Scientist: The target is the ribonuclease P protein component from Maridesulfovibrio salexigens: MSRLSWKKEHKLLRKPEFDLCYEQGKKLFTKSFILFVLCHGSGPSGVRLGLTVSRKKGPAVVRNRIKRVLRSYFRINQEIFQVRADIIIVPKRALDGKTITYALAEKELLPMVGKINKLSCGGE

The starting binder is a nanobody: QLQLVESGGGLVQAGGSMRLSCAASGSLPKYLDGWHRQAPGKQRELVAAITRLSGMEDDSVKGRFTISRDNTKNTVYLQMNSLKVEDTAVYYCARYDLSPDFYEYWGQGTQVTVSS

Here is the predicted structure of the unmutated complex.
Amino acid sequence: MSRLSWKKEHKLLRKPEFDLCYEQGKKLFTKSFILFVLCHGSGPSGVRLGLTVSRKKGPAVVRNRIKRVLRSYFRINQEIFQVRADIIIVPKRALDGKTITYALAEKELLPMVGKINKLSCGGE
Amino acid sequence: QLQLVESGGGLVQAGGSMRLSCAASGSLPKYLDGWHRQAPGKQRELVAAITRLSGMEDDSVKGRFTISRDNTKNTVYLQMNSLKVEDTAVYYCARYDLSPDFYEYWGQGTQVTVSS
Repeated sequence: MSRLSWKKEHKLLRKPEFDLCYEQGKKLFTKSFILFVLCHGSGPSGVRLGLTVSRKKGPAVVRNRIKRVLRSYFRINQEIFQVRADIIIVPKRALDGKTITYALAEKELLPMVGKINKLSCGGE
Repeated sequence: QLQLVESGGGLVQAGGSMRLSCAASGSLPKYLDGWHRQAPGKQRELVAAITRLSGMEDDSVKGRFTISRDNTKNTVYLQMNSLKVEDTAVYYCARYDLSPDFYEYWGQGTQVTVSS
């Protein structure tokens, strides 16, 4: 898996887009994550992912593991999102970045997909 | 060094009201404030969260609790109405620094006890 593949499939949010999502996005909390979700409209395959992983989570290898797990969840599950939205995911202090797994991400994020798909986006 | 100081907790009878305050000493360019609570034997849970533009309350307290802020005093409030015994918990204020170096600032907590 290459960095270019991630950028093509999951367009990175620019600073103004990050700022808007933080300011106006719906805030969803799980045990391990904070999500900011700014919905732009309906339709499949329209989700863009931003990640904020604190340096306090540990060295680069730990932070990159967190990012890799979250990107993998998003990439694998792109089709189950029924909205066009920007999503920022921020790991909370409680998340142990050394032991994060795809299964943990799936357990916590799948219920959020349901909530995200129910958002009234733009035209409604 | 941002510090958060909660106040306003105490004992209240069921059906009563209480307002919690969280005064912040310091400034961040971008942040999210939250009120959380932890009842004995339970995990800490979100109660309400607010940015500069919007606030929201968790479904378990929606309609009874309201988060608000006073930017001139750098203070966040939690108005709690129609209190129930199950609202008894230590309430914590948190400020989440939304910069690339994300950080969580937490207060020491304030006890809210709701008696029947």

How does it sit on the target?

Colleague: Its Leu32, His36, Leu46, Ala49 and Tyr96 gather around Phe29, on one of the target's strands. CDR2 lies against the target's Glu23 and Lys27, while CDR3 reaches its Arg55, Lys56, Lys92 and Arg93. Numbering runs sequentially along each chain, without an antibody scheme. All the structures, and every gain, loss or tie, are computed rather than measured.

Scientist: What happens with methionine in place of Lys30, in CDR1?

Colleague: Predicted affinity increases, and this candidate becomes the parent, the design that further substitutions build on. Lysine forms a salt bridge with the target's Asp19 but also sits near its Lys15. Methionine rests along the target helix at Asp19, Tyr22 and Glu23, and binder Arg52 gains a salt bridge to Glu23. Broader packing and less repulsion probably outweigh the lost charge pair.

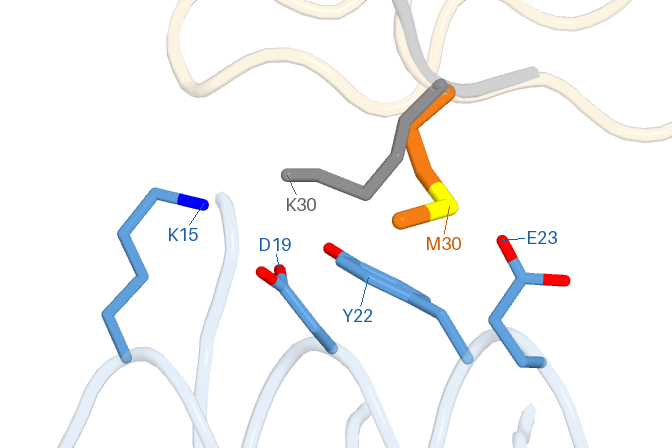
Methionine (orange) in place of Lys30 (gray), with target Lys15, Asp19, Tyr22 and Glu23 in blue. Dashes in these pictures mark polar contacts in a single prediction; some don't hold up in repeat predictions, and the text doesn't count them.

Scientist: And valine in place of Leu32, with tyrosine in place of Thr51?

Colleague: That scores far below the parent. Leu32 touches the target's Lys27, Phe29 and Phe36, and Thr51 hydrogen-bonds to the backbone of its Glu23. The candidate has no reliable modelled position, so either substitution could be responsible.

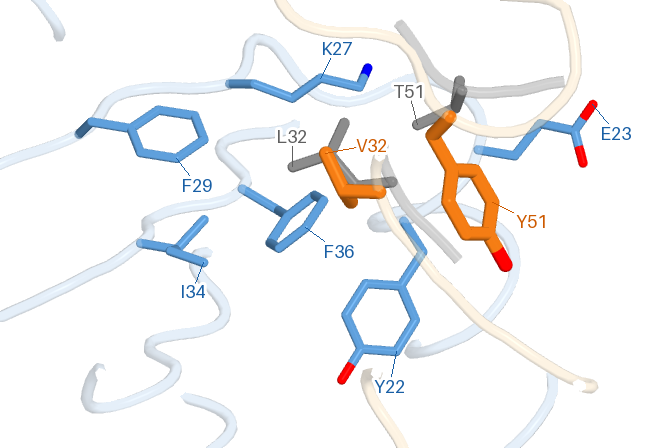
Valine in place of Leu32 and tyrosine in place of Thr51, with target Glu23, Lys27, Phe29 and Phe36.

Scientist: What about aspartate in place of Met56 and glutamate in place of Tyr103?

Colleague: Predicted affinity rises, and both carry forward. The old side chains simply lie against target lysines. Now Asp56 in CDR2 forms salt bridges with the target's Lys26 and Lys27, and Glu103 in CDR3 with its Lys56 and Arg93. Each acid meets a basic patch, though their shares of the gain can't be separated.

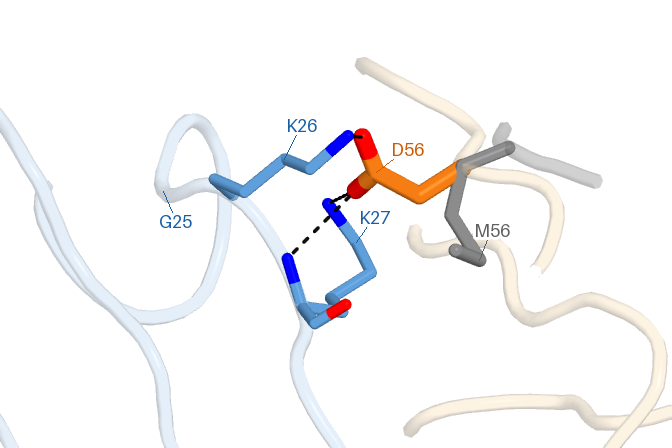
Aspartate in place of Met56, with target Gly25, Lys26 and Lys27.

Scientist: How does tryptophan in place of Leu32 fare?

Colleague: It ranks worse. The ring keeps the target's Ile34 and Phe36 and reaches Tyr22, but gives up Lys27 and Phe29. CDR2 loses contacts too, suggesting that the extra bulk disturbs the fit nearby.

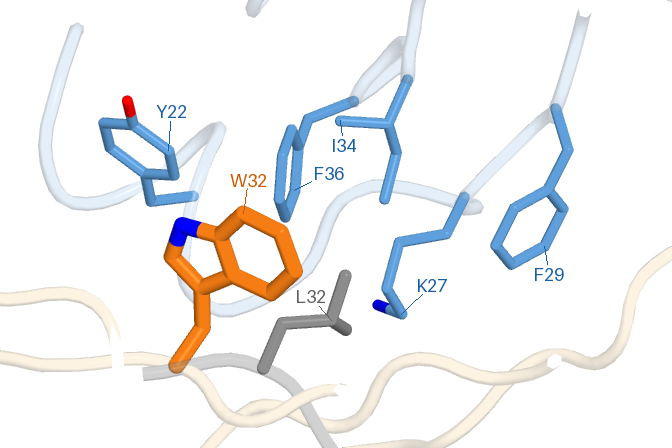
Tryptophan in place of Leu32, with target Tyr22, Lys27, Phe29, Ile34 and Phe36.

Scientist: Aspartate in place of Glu103?

Colleague: Predicted affinity is about level, so glutamate stays. The shorter acid keeps the salt bridge to the target's Lys56 and loses the one to Arg93, which may therefore be dispensable.

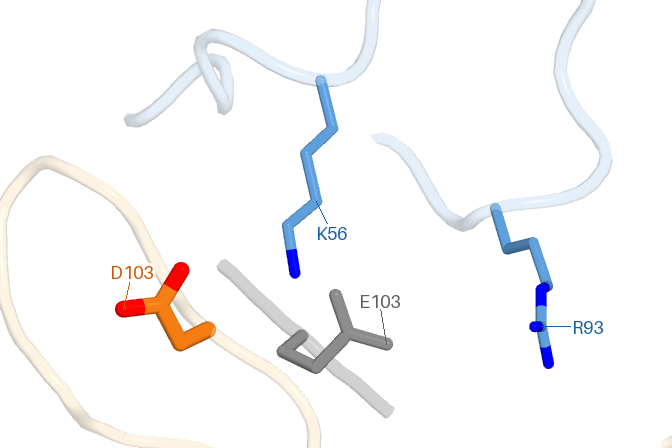
Aspartate in place of Glu103, with target Lys56 and Arg93.

Scientist: Next door in CDR3, what does tryptophan in place of Phe102 do?

Colleague: It ranks about even with the parent and isn't kept. Phenylalanine touches the target's Ile34, Val90 and Lys92, whereas tryptophan touches its Tyr22, Phe36, Thr52, Ser54 and Val90. This surface seems to accept either aromatic ring.

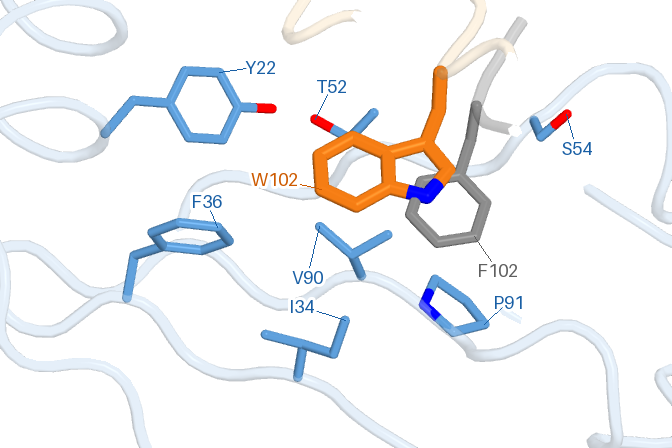
Tryptophan in place of Phe102, with target Tyr22, Ile34, Phe36, Thr52, Ser54 and Val90.

Scientist: And aspartate in place of Ile50, in CDR2?

Colleague: Predicted affinity falls. Isoleucine only grazes the target's Lys27, and aspartate makes no lasting contact. However, binder Thr51, Leu53 and Ser54 all lose contacts with target Glu23, so the isoleucine may help hold the loop in shape.

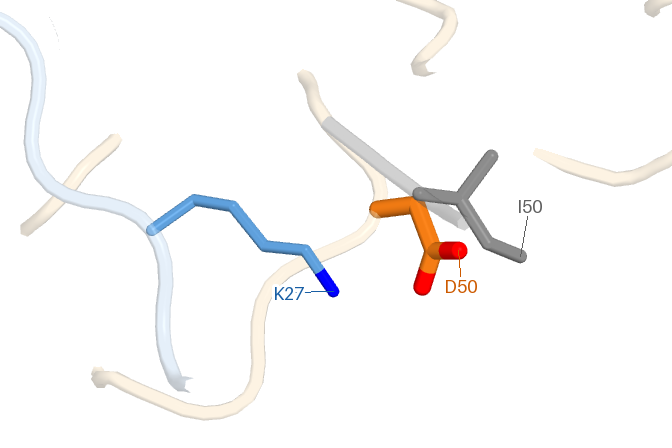
Aspartate in place of Ile50, with target Lys27.

Scientist: What about arginine in place of Glu103?

Colleague: It scores below the parent. The salt bridges to the target's Lys56 and Arg93 disappear, and a positive charge now sits near Lys56. Attraction has probably turned into repulsion.

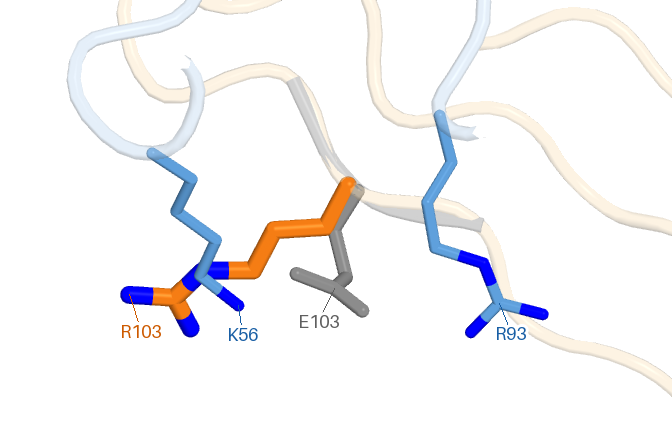
Arginine in place of Glu103, with target Lys56 and Arg93.

Scientist: And arginine in place of Glu104?

Colleague: Predicted affinity decreases sharply. Glutamate lies against the target's Arg93, with hydrogen bonds involving both backbones. Arginine still touches Arg93 but lacks those bonds and brings like charges together. Binder Thr51, Tyr96 and Leu98 also lose packing, so the disruption appears to spread.

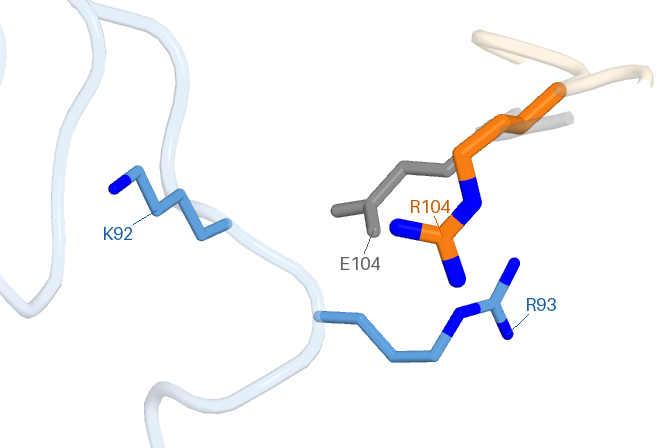
Arginine in place of Glu104, with target Lys92 and Arg93.

Scientist: How about asparagine in place of Leu32, with proline in place of the binder's Ser54?

Colleague: The pair ranks far worse, and its placement on the target is uncertain. Asparagine would put a polar group against the target's Phe29, Ile34 and Phe36. Proline lacks the hydroxyl and backbone NH of serine, which hydrogen-bonds to target Glu23 and Lys27. Either could be costly.

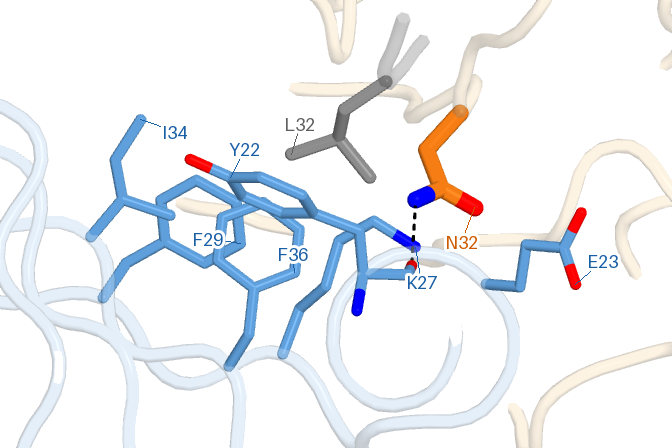
Asparagine in place of Leu32, with target Lys27, Phe29, Ile34 and Phe36.

Scientist: Glutamate in place of Leu32, with asparagine in place of Arg52?

Colleague: Predicted affinity falls steeply, and no dependable arrangement emerges. A charge would replace leucine on the target's hydrophobic patch, while asparagine cannot reproduce arginine's salt bridge to target Glu23. Both are plausible causes, and neither is isolated.

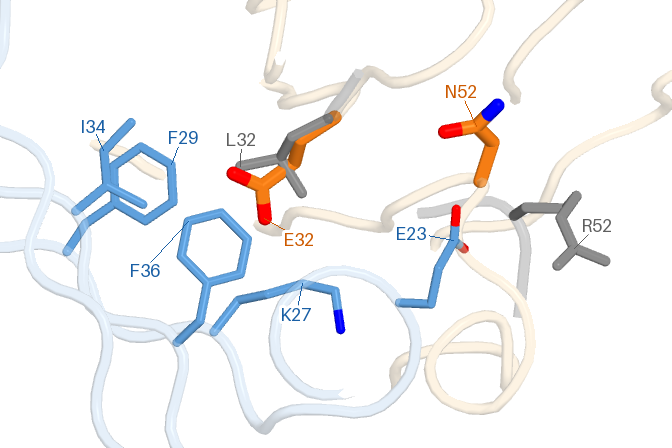
Glutamate in place of Leu32 and asparagine in place of Arg52, laid onto the parent's pose, with target Glu23, Phe29, Ile34 and Phe36.

Scientist: What about isoleucine in place of both Met30 and Ala49?

Colleague: That scores far below the parent. Met30 lies along the target helix, and Ala49 tucks against the target's Lys27 and Phe29. A branched side chain might crowd either spot, but the modelled complex is too uncertain to show the new contacts.

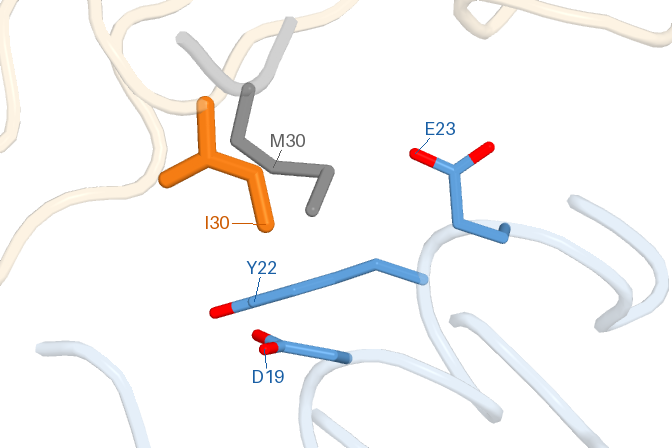
Isoleucine in place of Met30, with target Asp19, Tyr22 and Glu23.

Scientist: Asparagine in place of Leu53, with isoleucine in place of Tyr96?

Colleague: Predicted affinity is essentially unchanged, and the parent stays. Leu53 touches the target's Glu23 and Gln24, and Tyr96 its Phe29 and Ile34, while neither replacement keeps a consistent contact. Binder Thr51 gains packing and a hydrogen bond at target Tyr22, which may compensate.

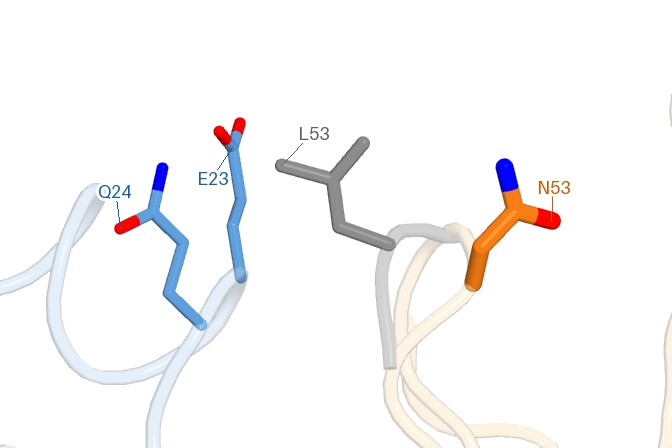
Asparagine in place of Leu53, with target Glu23 and Gln24.

Scientist: How does asparagine in place of Glu103 compare?

Colleague: It ranks worse. A hydrogen bond to the target's Lys56 replaces the salt bridges, and binder Glu104 loses its hydrogen bonds to target Arg93. Since the similarly sized aspartate holds level, negative charge is probably what matters here.

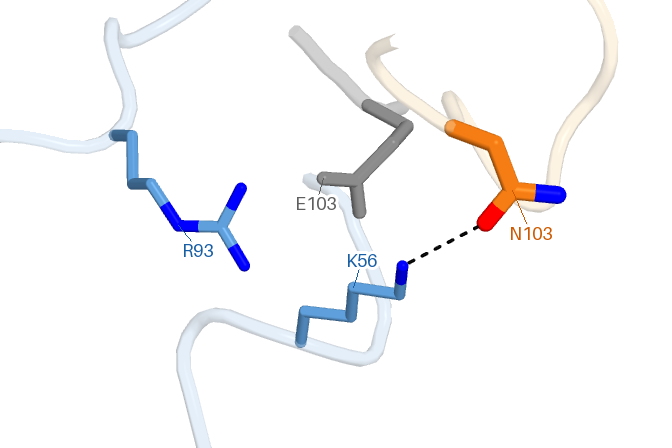
Asparagine in place of Glu103, with target Lys56 and Arg93.

Scientist: And isoleucine in place of Gly55, in CDR2?

Colleague: Predicted affinity increases greatly, making this the new parent. Direct contact doesn't explain it: glycine has no stable partner, and isoleucine only brushes the target's Lys27. Nearby, though, binder Leu53 and Ser54 gain backbone-to-backbone hydrogen bonds with target Glu23, and binder Thr51 gains a hydrogen bond to Lys27. Replacing a flexible glycine may settle the loop into a better-fitting shape.

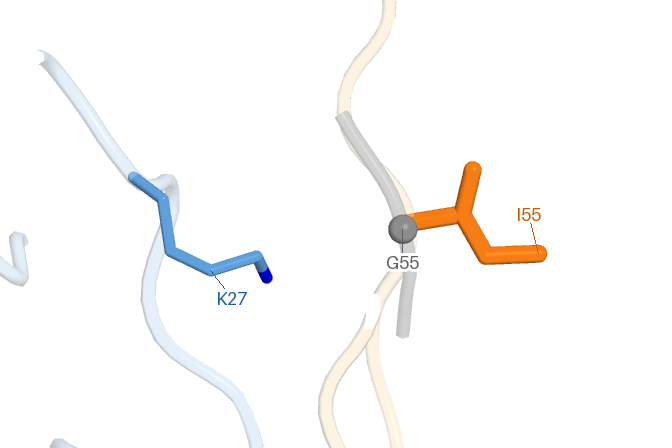
Isoleucine in place of Gly55, with target Lys27.

Scientist: What does isoleucine in place of Met30 do by itself?

Colleague: It scores about the same, so methionine stays. Both cover the target's Asp19, Tyr22 and Glu23. That points to Ile49 as the likelier problem in the earlier pair, although the parent has changed since.

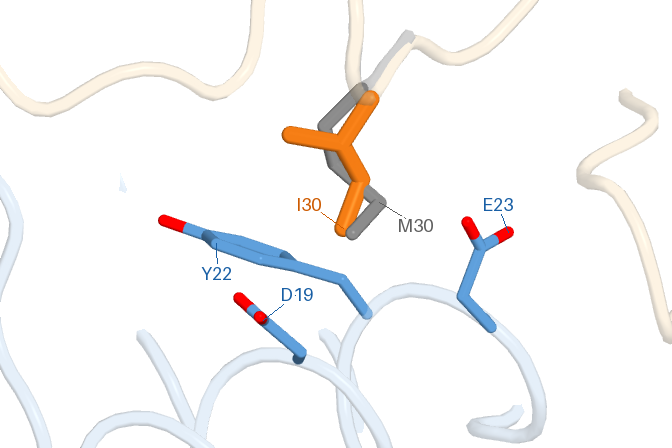
Isoleucine in place of Met30, with target Asp19, Tyr22 and Glu23.

Scientist: And tryptophan in place of the binder's Ser54, with glutamate in place of Asp101?

Colleague: The candidate ranks far worse. Serine hydrogen-bonds to the target's Glu23, Gln24, Gly25 and Lys27, whereas tryptophan merely leans on Gln24. Asp101 has only glancing contacts, and glutamate adds a salt bridge to target Arg55. Losing serine's network is the likelier cause, but the pair doesn't prove it.

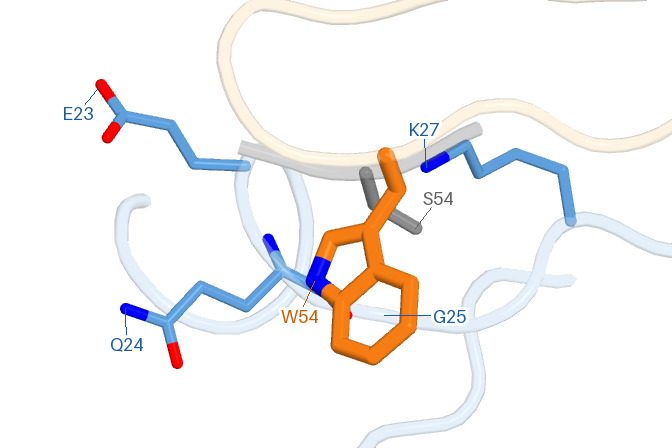
Tryptophan in place of binder Ser54, with target Glu23, Gln24, Gly25 and Lys27.

Scientist: Which candidate ranks best overall?

Colleague: The one carrying Met30, Ile55, Asp56 and Glu103. It scores far above the start, with a confidently predicted interface.

Its sequence is: QLQLVESGGGLVQAGGSMRLSCAASGSLPMYLDGWHRQAPGKQRELVAAITRLSIDEDDSVKGRFTISRDNTKNTVYLQMNSLKVEDTAVYYCARYDLSPDFEEYWGQGTQVTVSS

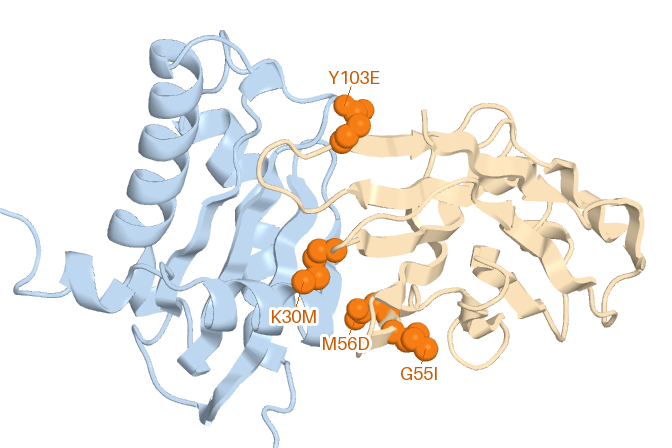
The whole final complex, with the target pale blue, the binder pale orange and the side chains that differ from the start as orange spheres.

Scientist: So what does this target want from a binder?

Colleague: The predictions favor a hydrophobic center flanked by acids. Binder Leu32, His36, Leu46, Leu98 and an aromatic ring at 102 cover the surface around the target's Phe29, Ile34, Phe36 and Val90. Methionine or isoleucine at binder position 30 suits the target helix. At the edges, they favor binder Asp56 facing the target's Lys26 and Lys27, and acids at 103 and 104 facing its Lys56 and Arg93.

In CDR2, they favor isoleucine at 50 and 55, probably for loop shape, with small hydrogen-bonding residues at 51 and 54 and Arg52 paired with target Glu23.

They disfavor positive charge at binder positions 103 and 104, a neutral amide at 103, aspartate at 50 and tryptophan at 32. Smaller or polar residues at 32, bulk at 49, 51 or 54, and proline at 54 also look risky, though that evidence comes only from paired substitutions.